# Editing a nanobody against a Roadblock/LAMTOR2 domain-containing protein

Target, a Roadblock/LAMTOR2 domain-containing protein: MEYERTNILDRIFSMSSAVRYAAIYRNGELTSRQRDNVGGASSSESDKYEELFVNPALLTLIRQRGNLDCGGAHSLVVRYGNFYQLVVDLPGGHVSVCFELGSNPLDYADAVRAIFDED

Starting nanobody, numbered sequentially along the chain: QVQLQESGGGVVGPGGSLRLACAFSGRTSDILIAAWFRQTPGEERDFVAAIKWSDGGTSYGDFVEGRFTITRDNAKNTVNLQMNFLKPEDTADYYCAALVKLGSEVSRLYWGQGTQVTVSS

The two are predicted to dock like this:
């Protein structure tokens, strides 16, 4: 688990040059990385706020709705003004990946989840 | 690494006030964000308030409606929640939390044990 998350971040960033940020929040630990020199970058502190407070709340809502009669919840995509964010639900947390607007984050949702199915 | 101890909970009547405190001990130099959450039995924890350690910027849950104020005291390594105009729906266990930087890419969220606030009769 220690440097394993760093290897996972390496794999995520290798999926596409469009990846600008990735974070793994699991079991009370947040590991995150932003690509150098991205335009329109959010601050490191606001990104941490998002992973601790915003994304868990959104996932809780979609999980509750999905468990009712939609087969659960897998992921969500948010279009922000400067980038897309893919958030994939995981046992004990989530992973989030931000993509440049020229790409489609749904192309990567299954690949991101598959990285964590190896544990 | 970081221990959190809440205090200041208790019983008050509607419209009353309480001041919660959270004391940090251990490796406190790497705190990034401190926050308060609350929880009623059978429900998930609700976000109440947060404060950024670097610039003192604050945020609040919608239900706060200007009634609560989060403040910090770096010299005492504490975070406080002043709660005014309390309503029965504010009854909950209140938890403090701290996000602590452990490395260049790694942070961890630590929780206190909670303090009960009851607003009744």
């Amino acid at each position: 688990m220690e440097y394993e998350r760093t290897n996972i971040l390496d794999r995520i960033f290798s999926m596409s040059s469009a990846v600008r940020y990735a974070a793994i929040y699991r079991n009370g630990e947040l590991t995150s990385r932003q690509r150098d020199n991205v335009g329109g970058a959010s601050s490191s502190e606001s990104d941490k706020y998002e992973e601790l407070f915003v994304n868990p709340a959104l996932l809780t809502l979609i999980r509750q709705r999905g468990n009712l009669d939609c087969g659960g919840a897998h992921s969500l995509v948010v279009r922000y003004g400067n980038f897309y964010q893919l958030v994939v639900d995981l046992p004990g947390g989530h992973v989030s990946v931000c993509f440049e607007l020229g790409s489609n984050p749904l192309d990567y949702a299954d690949a991101v989840r598959a990285i964590f199915d190896e544990d | 690494q970081v221990q959190l101890q809440e205090s200041g909970g208790g019983v008050v009547g509607p419209g009353g006030s309480l001041r919660l405190a959270c004391a940090f001990s251990g490796r406190t130099s790497d705190i990034l964000i401190a926050a308060w959450f609350r929880q009623t039995p059978g429900e998930e924890r609700d976000f109440v308030a947060a404060i950024k350690w670097s610039d003192g910027g604050t945020s609040y849950g919608d239900f706060v409606e200007g009634r609560f104020t989060i403040t910090r005291d770096n010299a005492k390594n504490t975070v406080n929640l002043q709660m005014n105009f309390l309503k029965p729906e504010d009854t909950a266990d209140y938890y403090c939390a701290a996000l602590v930087k452990l490395g260049s890419e790694v942070s961890r969220l630590y929780w206190g044990q909670g303090t009960q606030v009851t607003v009744s009769s």

All structures and outcomes here were computed, so better and worse refer to predictions rather than measured affinities.

## Candidate 1

R108N replaced a CDR3 arginine that formed a salt bridge with the target's E29. It scored below the starting design, and no reliable pose emerged. A short, neutral asparagine cannot keep that charge pair, which probably explains the loss.

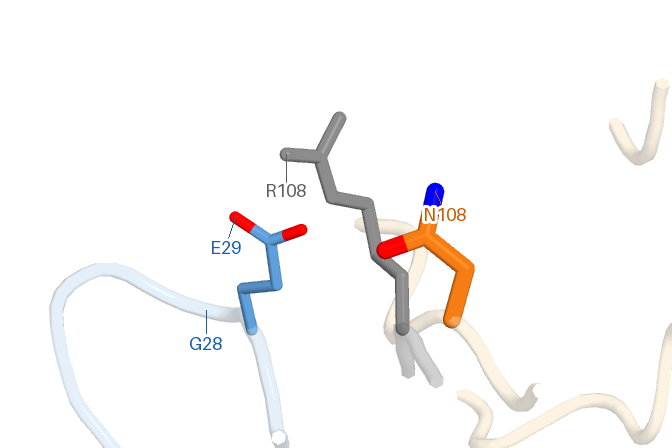
R108N beside target G28 and E29, with the old side chain gray, the new one orange and target residues blue. Each close-up shows one of several predicted models, with close polar atoms joined by dashes; the text counts only contacts that most of the models share.

## Candidate 2

K52F/L99F changed a CDR2 lysine lying against target E45 and a CDR3 leucine against target K48 and L52. The pair was computed to be unfavorable. With the binding mode uncertain, neither phenylalanine could be singled out.

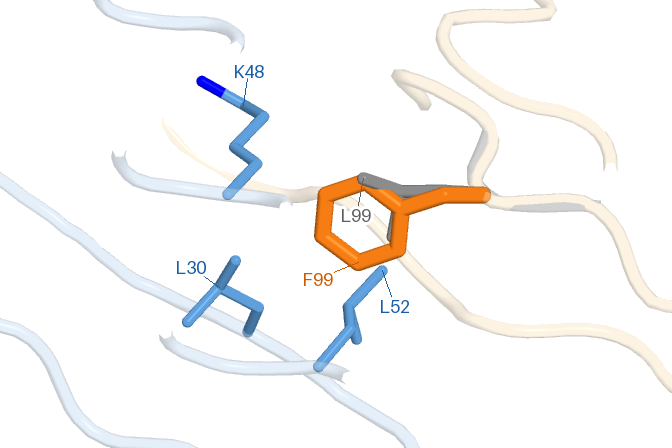
L99F overlaid on the starting pose, with target L30, K48 and L52.

## Candidate 3

K52R/S54W/R108Y altered two CDR2 neighbors of target E45, including the hydrogen-bonding S54, along with the partner of target E29. Binding was predicted to suffer, and the nanobody could not be placed with confidence. Losing the E29 salt bridge was again a plausible contributor.

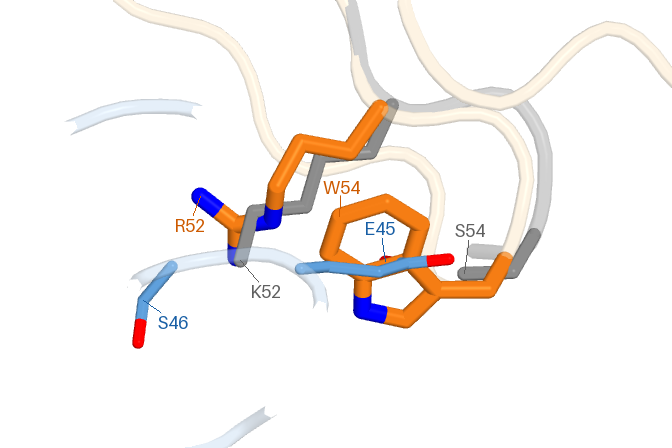
K52R and S54W on the starting pose, near target E45 and S46.

## Candidate 4

K52L/L99F/V106T revisited the residues facing target E45, K48 and L52, and changed a CDR3 valine resting on target E29. It scored below the start. No dependable pose was available to explain why.

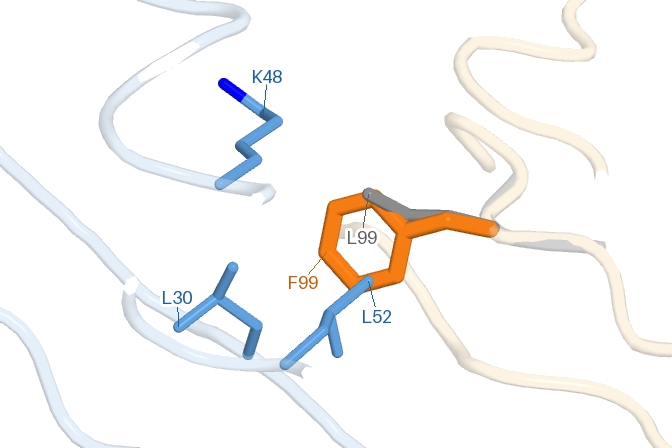
L99F superimposed on the starting complex, beside target L30, K48 and L52.

## Candidate 5

A35T/S59D/S107T changed a CDR1 alanine against target F53, a CDR2 serine against target Y49, and a CDR3 serine whose backbone bonded to target L30. The combination was computed to be unfavorable. Its placement was unresolved, and the starting design remained the current lead.

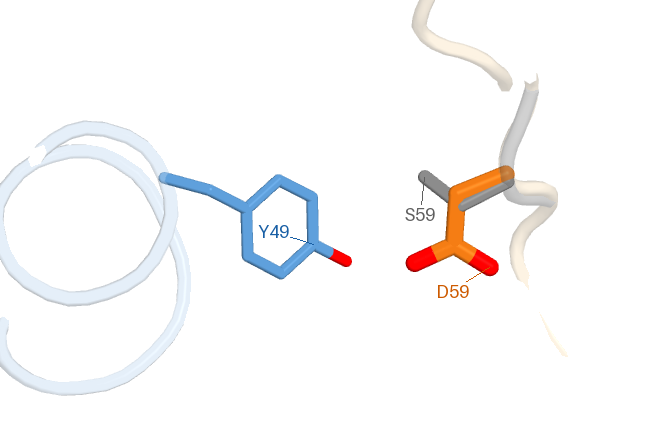
S59D set into the starting pose, next to target Y49.

## Candidate 6

D55S/K101R replaced a CDR2 aspartate close to the like-charged target E45, and a CDR3 lysine with no stable contact. This was predicted to improve binding and became the current lead.

S55 hydrogen-bonded to E45, and the nanobody's S54 gained a backbone bond to it, although L109 lost contact with target L52. R101 made no lasting contact. Trading repulsion for hydrogen bonds was the likeliest explanation, though D55S was not tested alone.

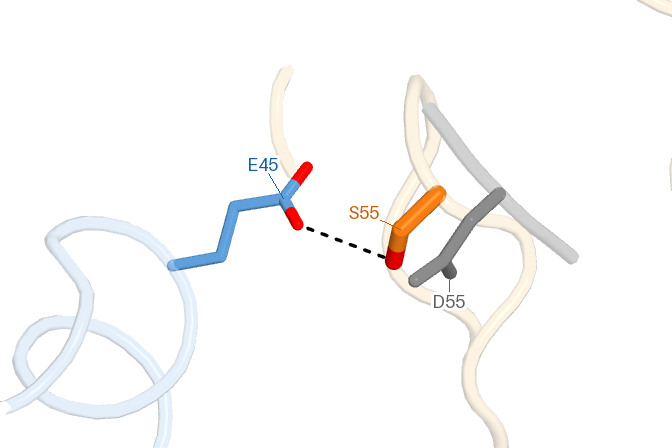
D55S beside target E45.

## Candidate 7

L32D/K52F/G103T changed a CDR1 leucine against target K48, the lysine against target E45, and a CDR3 glycine without a steady partner. It scored above the current lead, and all three edits were kept.

D32 added a salt bridge to K48, while F52 spanned E45 and target Y49. T103 had no steady partner either. The new charge pair and broader aromatic packing probably outweighed R101 now sitting near the like-charged K48. K52F, also present in candidate 2, was evidently acceptable in this setting.

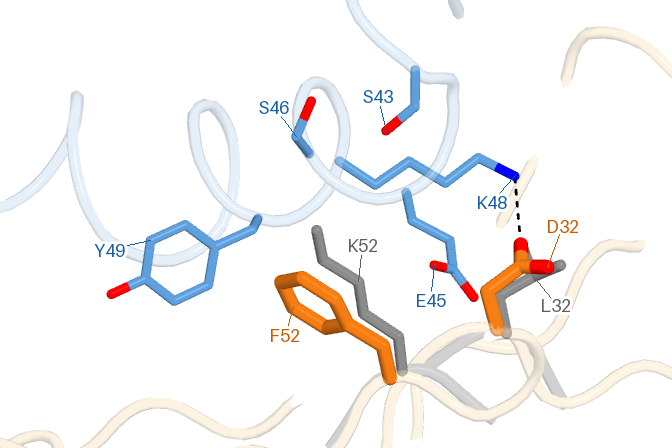
K52F and L32D among target E45, K48 and Y49.

## Candidate 8

F52R/S55D/L109M replaced the ring against target E45 and Y49, the serine bonded to E45, and a CDR3 leucine that touched target G28 and bonded to its backbone. The result was computed to be strongly unfavorable.

R52 reached only E45, and D55 put a negative charge back beside it. M109 kept the backbone bond and touched target L52. The likely costs lay in CDR2, which had lost packing and regained repulsion.

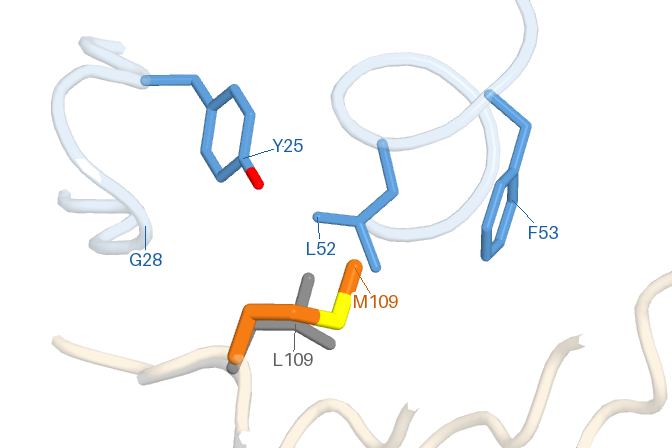
L109M with target Y25, G28, L52 and F53.

## Candidate 9

S54K/S59Y/S107T changed three serines, which hydrogen-bonded to target E45, Y49 and L30, respectively. It scored far below the current lead.

K54 only grazed E45 despite its opposite charge, and S55 lost its backbone bond there. Y59 still leaned on Y49 but without a hydrogen bond. T107 added a bond to the backbone of L30, apparently too little to offset the disruption of CDR2 by larger side chains.

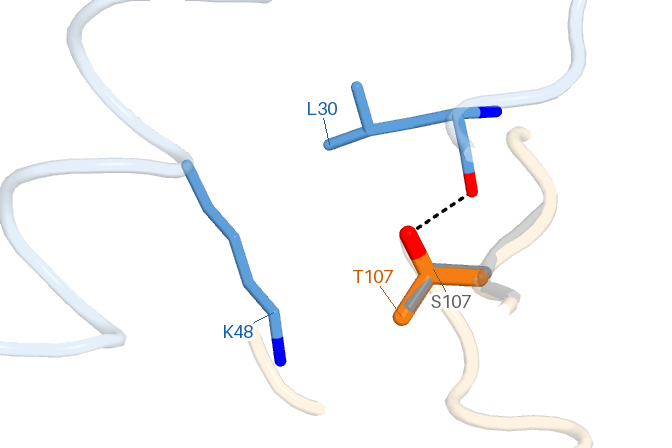
S107T near target L30 and K48.

## Candidate 10

S59D alone replaced the serine that lay against target Y49 and hydrogen-bonded to it. Predicted binding was essentially unchanged, so the current lead stayed. Aspartate preserved both interactions, suggesting that either small polar residue could serve here.

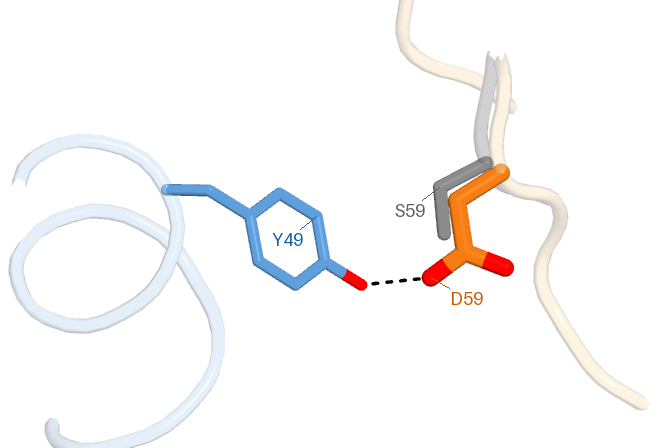
S59D beside target Y49.

## Candidate 11

L109W enlarged the leucine whose contacts were confined to target G28. This single edit was predicted to improve binding greatly and was carried forward.

W109 retained the backbone bond to G28, spread across target Y25, G28, L52 and F53, and hydrogen-bonded to Y25. The indole, with its broad face and polar NH, seemed well matched to this largely hydrophobic patch. The gain came despite the nanobody's A35 and F37 losing contact with target F53, and I33 with target Y49.

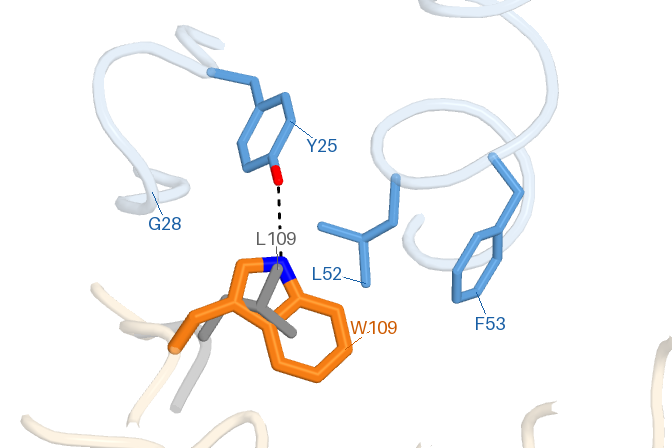
L109W among target Y25, G28, L52 and F53.

## Candidate 12

W53F/G57S/L99F changed two CDR2 residues without steady contacts and the leucine against target K48 and L52. The set was computed to be favorable and became the current lead.

F99 kept both contacts and added target L30. The nanobody's F53 stayed out of steady contact, S57 merely brushed target E45, and S59 stopped packing against target Y49. Fuller hydrophobic coverage at 99 was the probable gain, although it was not isolated, and L99F had also appeared in candidates 2 and 4, so context likely mattered.

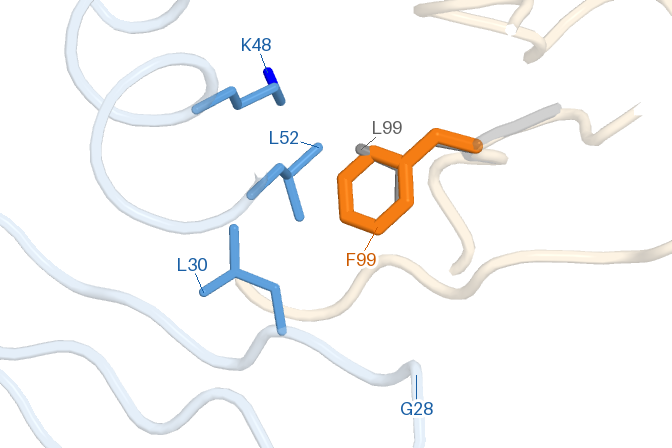
L99F with target G28, L30, K48 and L52.

## Candidate 13

E105D/R108Q/W109H edited the CDR3 residues salt-bridged to target R33 and E29, plus the tryptophan on the Y25 patch. It scored far below the current lead and gave no trustworthy pose. Shortening one charged side chain, neutralizing another and shrinking the ring plausibly weakened three anchors at once.

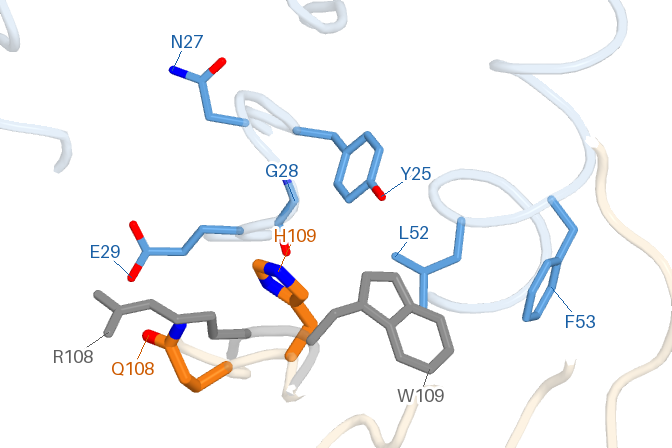
W109H and R108Q near target Y25, E29, L52 and F53.

## Candidate 14

E105I/V106Y/W109I replaced the partner of target R33, the valine against target E2, E29 and T31, and the tryptophan. The edits were predicted to impair binding severely.

I105 kept its backbone bond to target S32 and touched T31, but the salt bridge was gone. Y106 hydrogen-bonded to E29 while leaving T31, and I109 reached only G28. The nanobody's A35 and F37 returned to target F53, which apparently could not make up for the lost charge pair and indole.

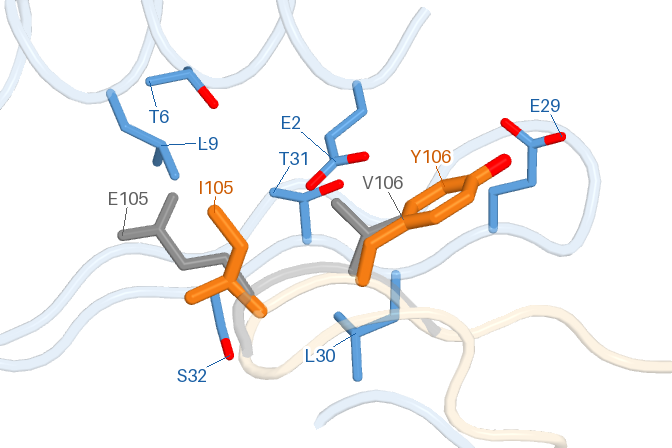
E105I and V106Y with target E2, E29, T31 and S32.

## Candidate 15

W109L restored leucine where tryptophan covered target Y25, G28, L52 and F53. On its own, this was computed to be highly unfavorable.

L109 held G28 and L52 but lost Y25 and F53, and renewed CDR1 contacts with the target did not compensate. The backbone bond survived, pointing again to the indole as the source of the advantage.

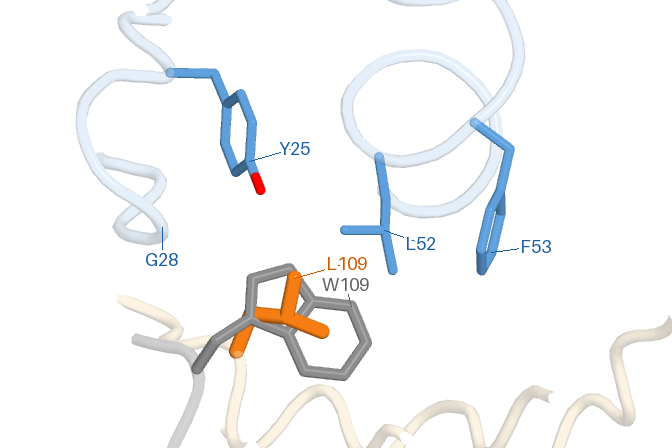
W109L beside target Y25, G28, L52 and F53.

## Candidate 16

F99Y/V106L/S107K changed the ring against target L30, K48 and L52, the valine against target E2, E29 and T31, and the serine paired with the backbone of L30. It scored well below the current lead, with no convincing pose. All three edits added bulk, so crowding was possible, but no contacts could confirm it.

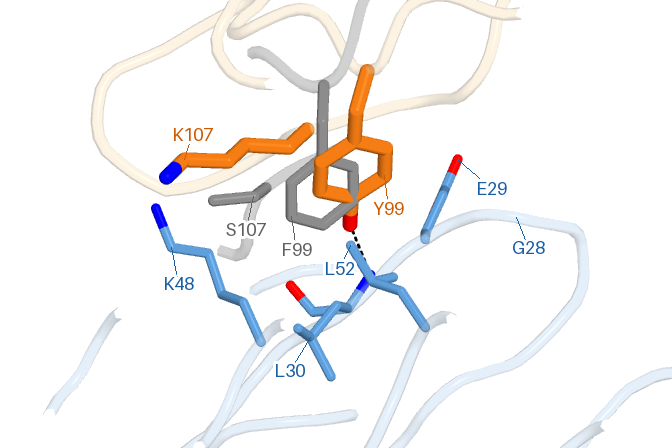
F99Y and S107K near target E29, L30, K48 and L52.

## Candidate 17

S57A/T103S/E105D trimmed two residues that just grazed target E45 and E2, respectively, and the glutamate paired with target R33. Binding was predicted to be impaired.

A57 remained peripheral and S103 had no steady contact. D105 kept the backbone bond to target S32 but lost R33, suggesting that the charge needed glutamate's extra methylene to reach its partner.

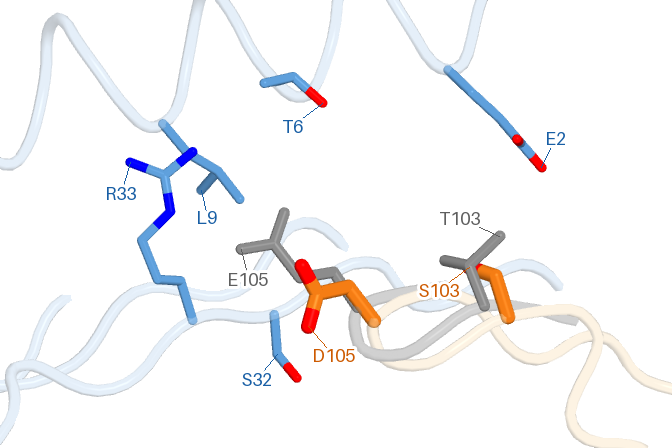
E105D and T103S with target E2, S32 and R33.

## The final design and what the target wants

Candidate 12 was best overall, scoring far above the start with a confidently predicted interface. It carried L32D/K52F/W53F/D55S/G57S/L99F/K101R/G103T/L109W.

Final nanobody: QVQLQESGGGVVGPGGSLRLACAFSGRTSDIDIAAWFRQTPGEERDFVAAIFFSSGSTSYGDFVEGRFTITRDNAKNTVNLQMNFLKPEDTADYYCAAFVRLTSEVSRWYWGQGTQVTVSS

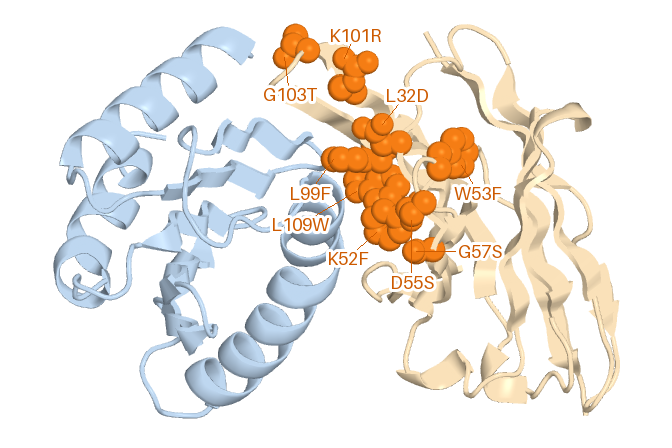
The final complex, with the target pale blue, the nanobody pale orange and side chains differing from the start as orange spheres.

The predictions favored a CDR3 running along the target's strand edge, with backbone bonds from nanobody positions 105, 107 and 109 to target S32, L30 and G28. The best-supported side chain was W109, covering target Y25, L52 and F53. Alongside it, they favored a full-length glutamate at 105 for target R33 and arginine at 108 for target E29.

On the target's helical face, the preferred residues were aspartate at 32 for K48, phenylalanine at 52 for E45, Y49 and F53, and phenylalanine at 99 for L30, K48 and L52, though each arrived with other edits. Small polar residues suited CDR2, with serine at 54 and 55 near target E45 and serine or aspartate at 59. The predictions argued against an acid at 55, bulk at 54, shortening or neutralizing the CDR3 salt-bridge partners, and anything smaller than tryptophan at 109.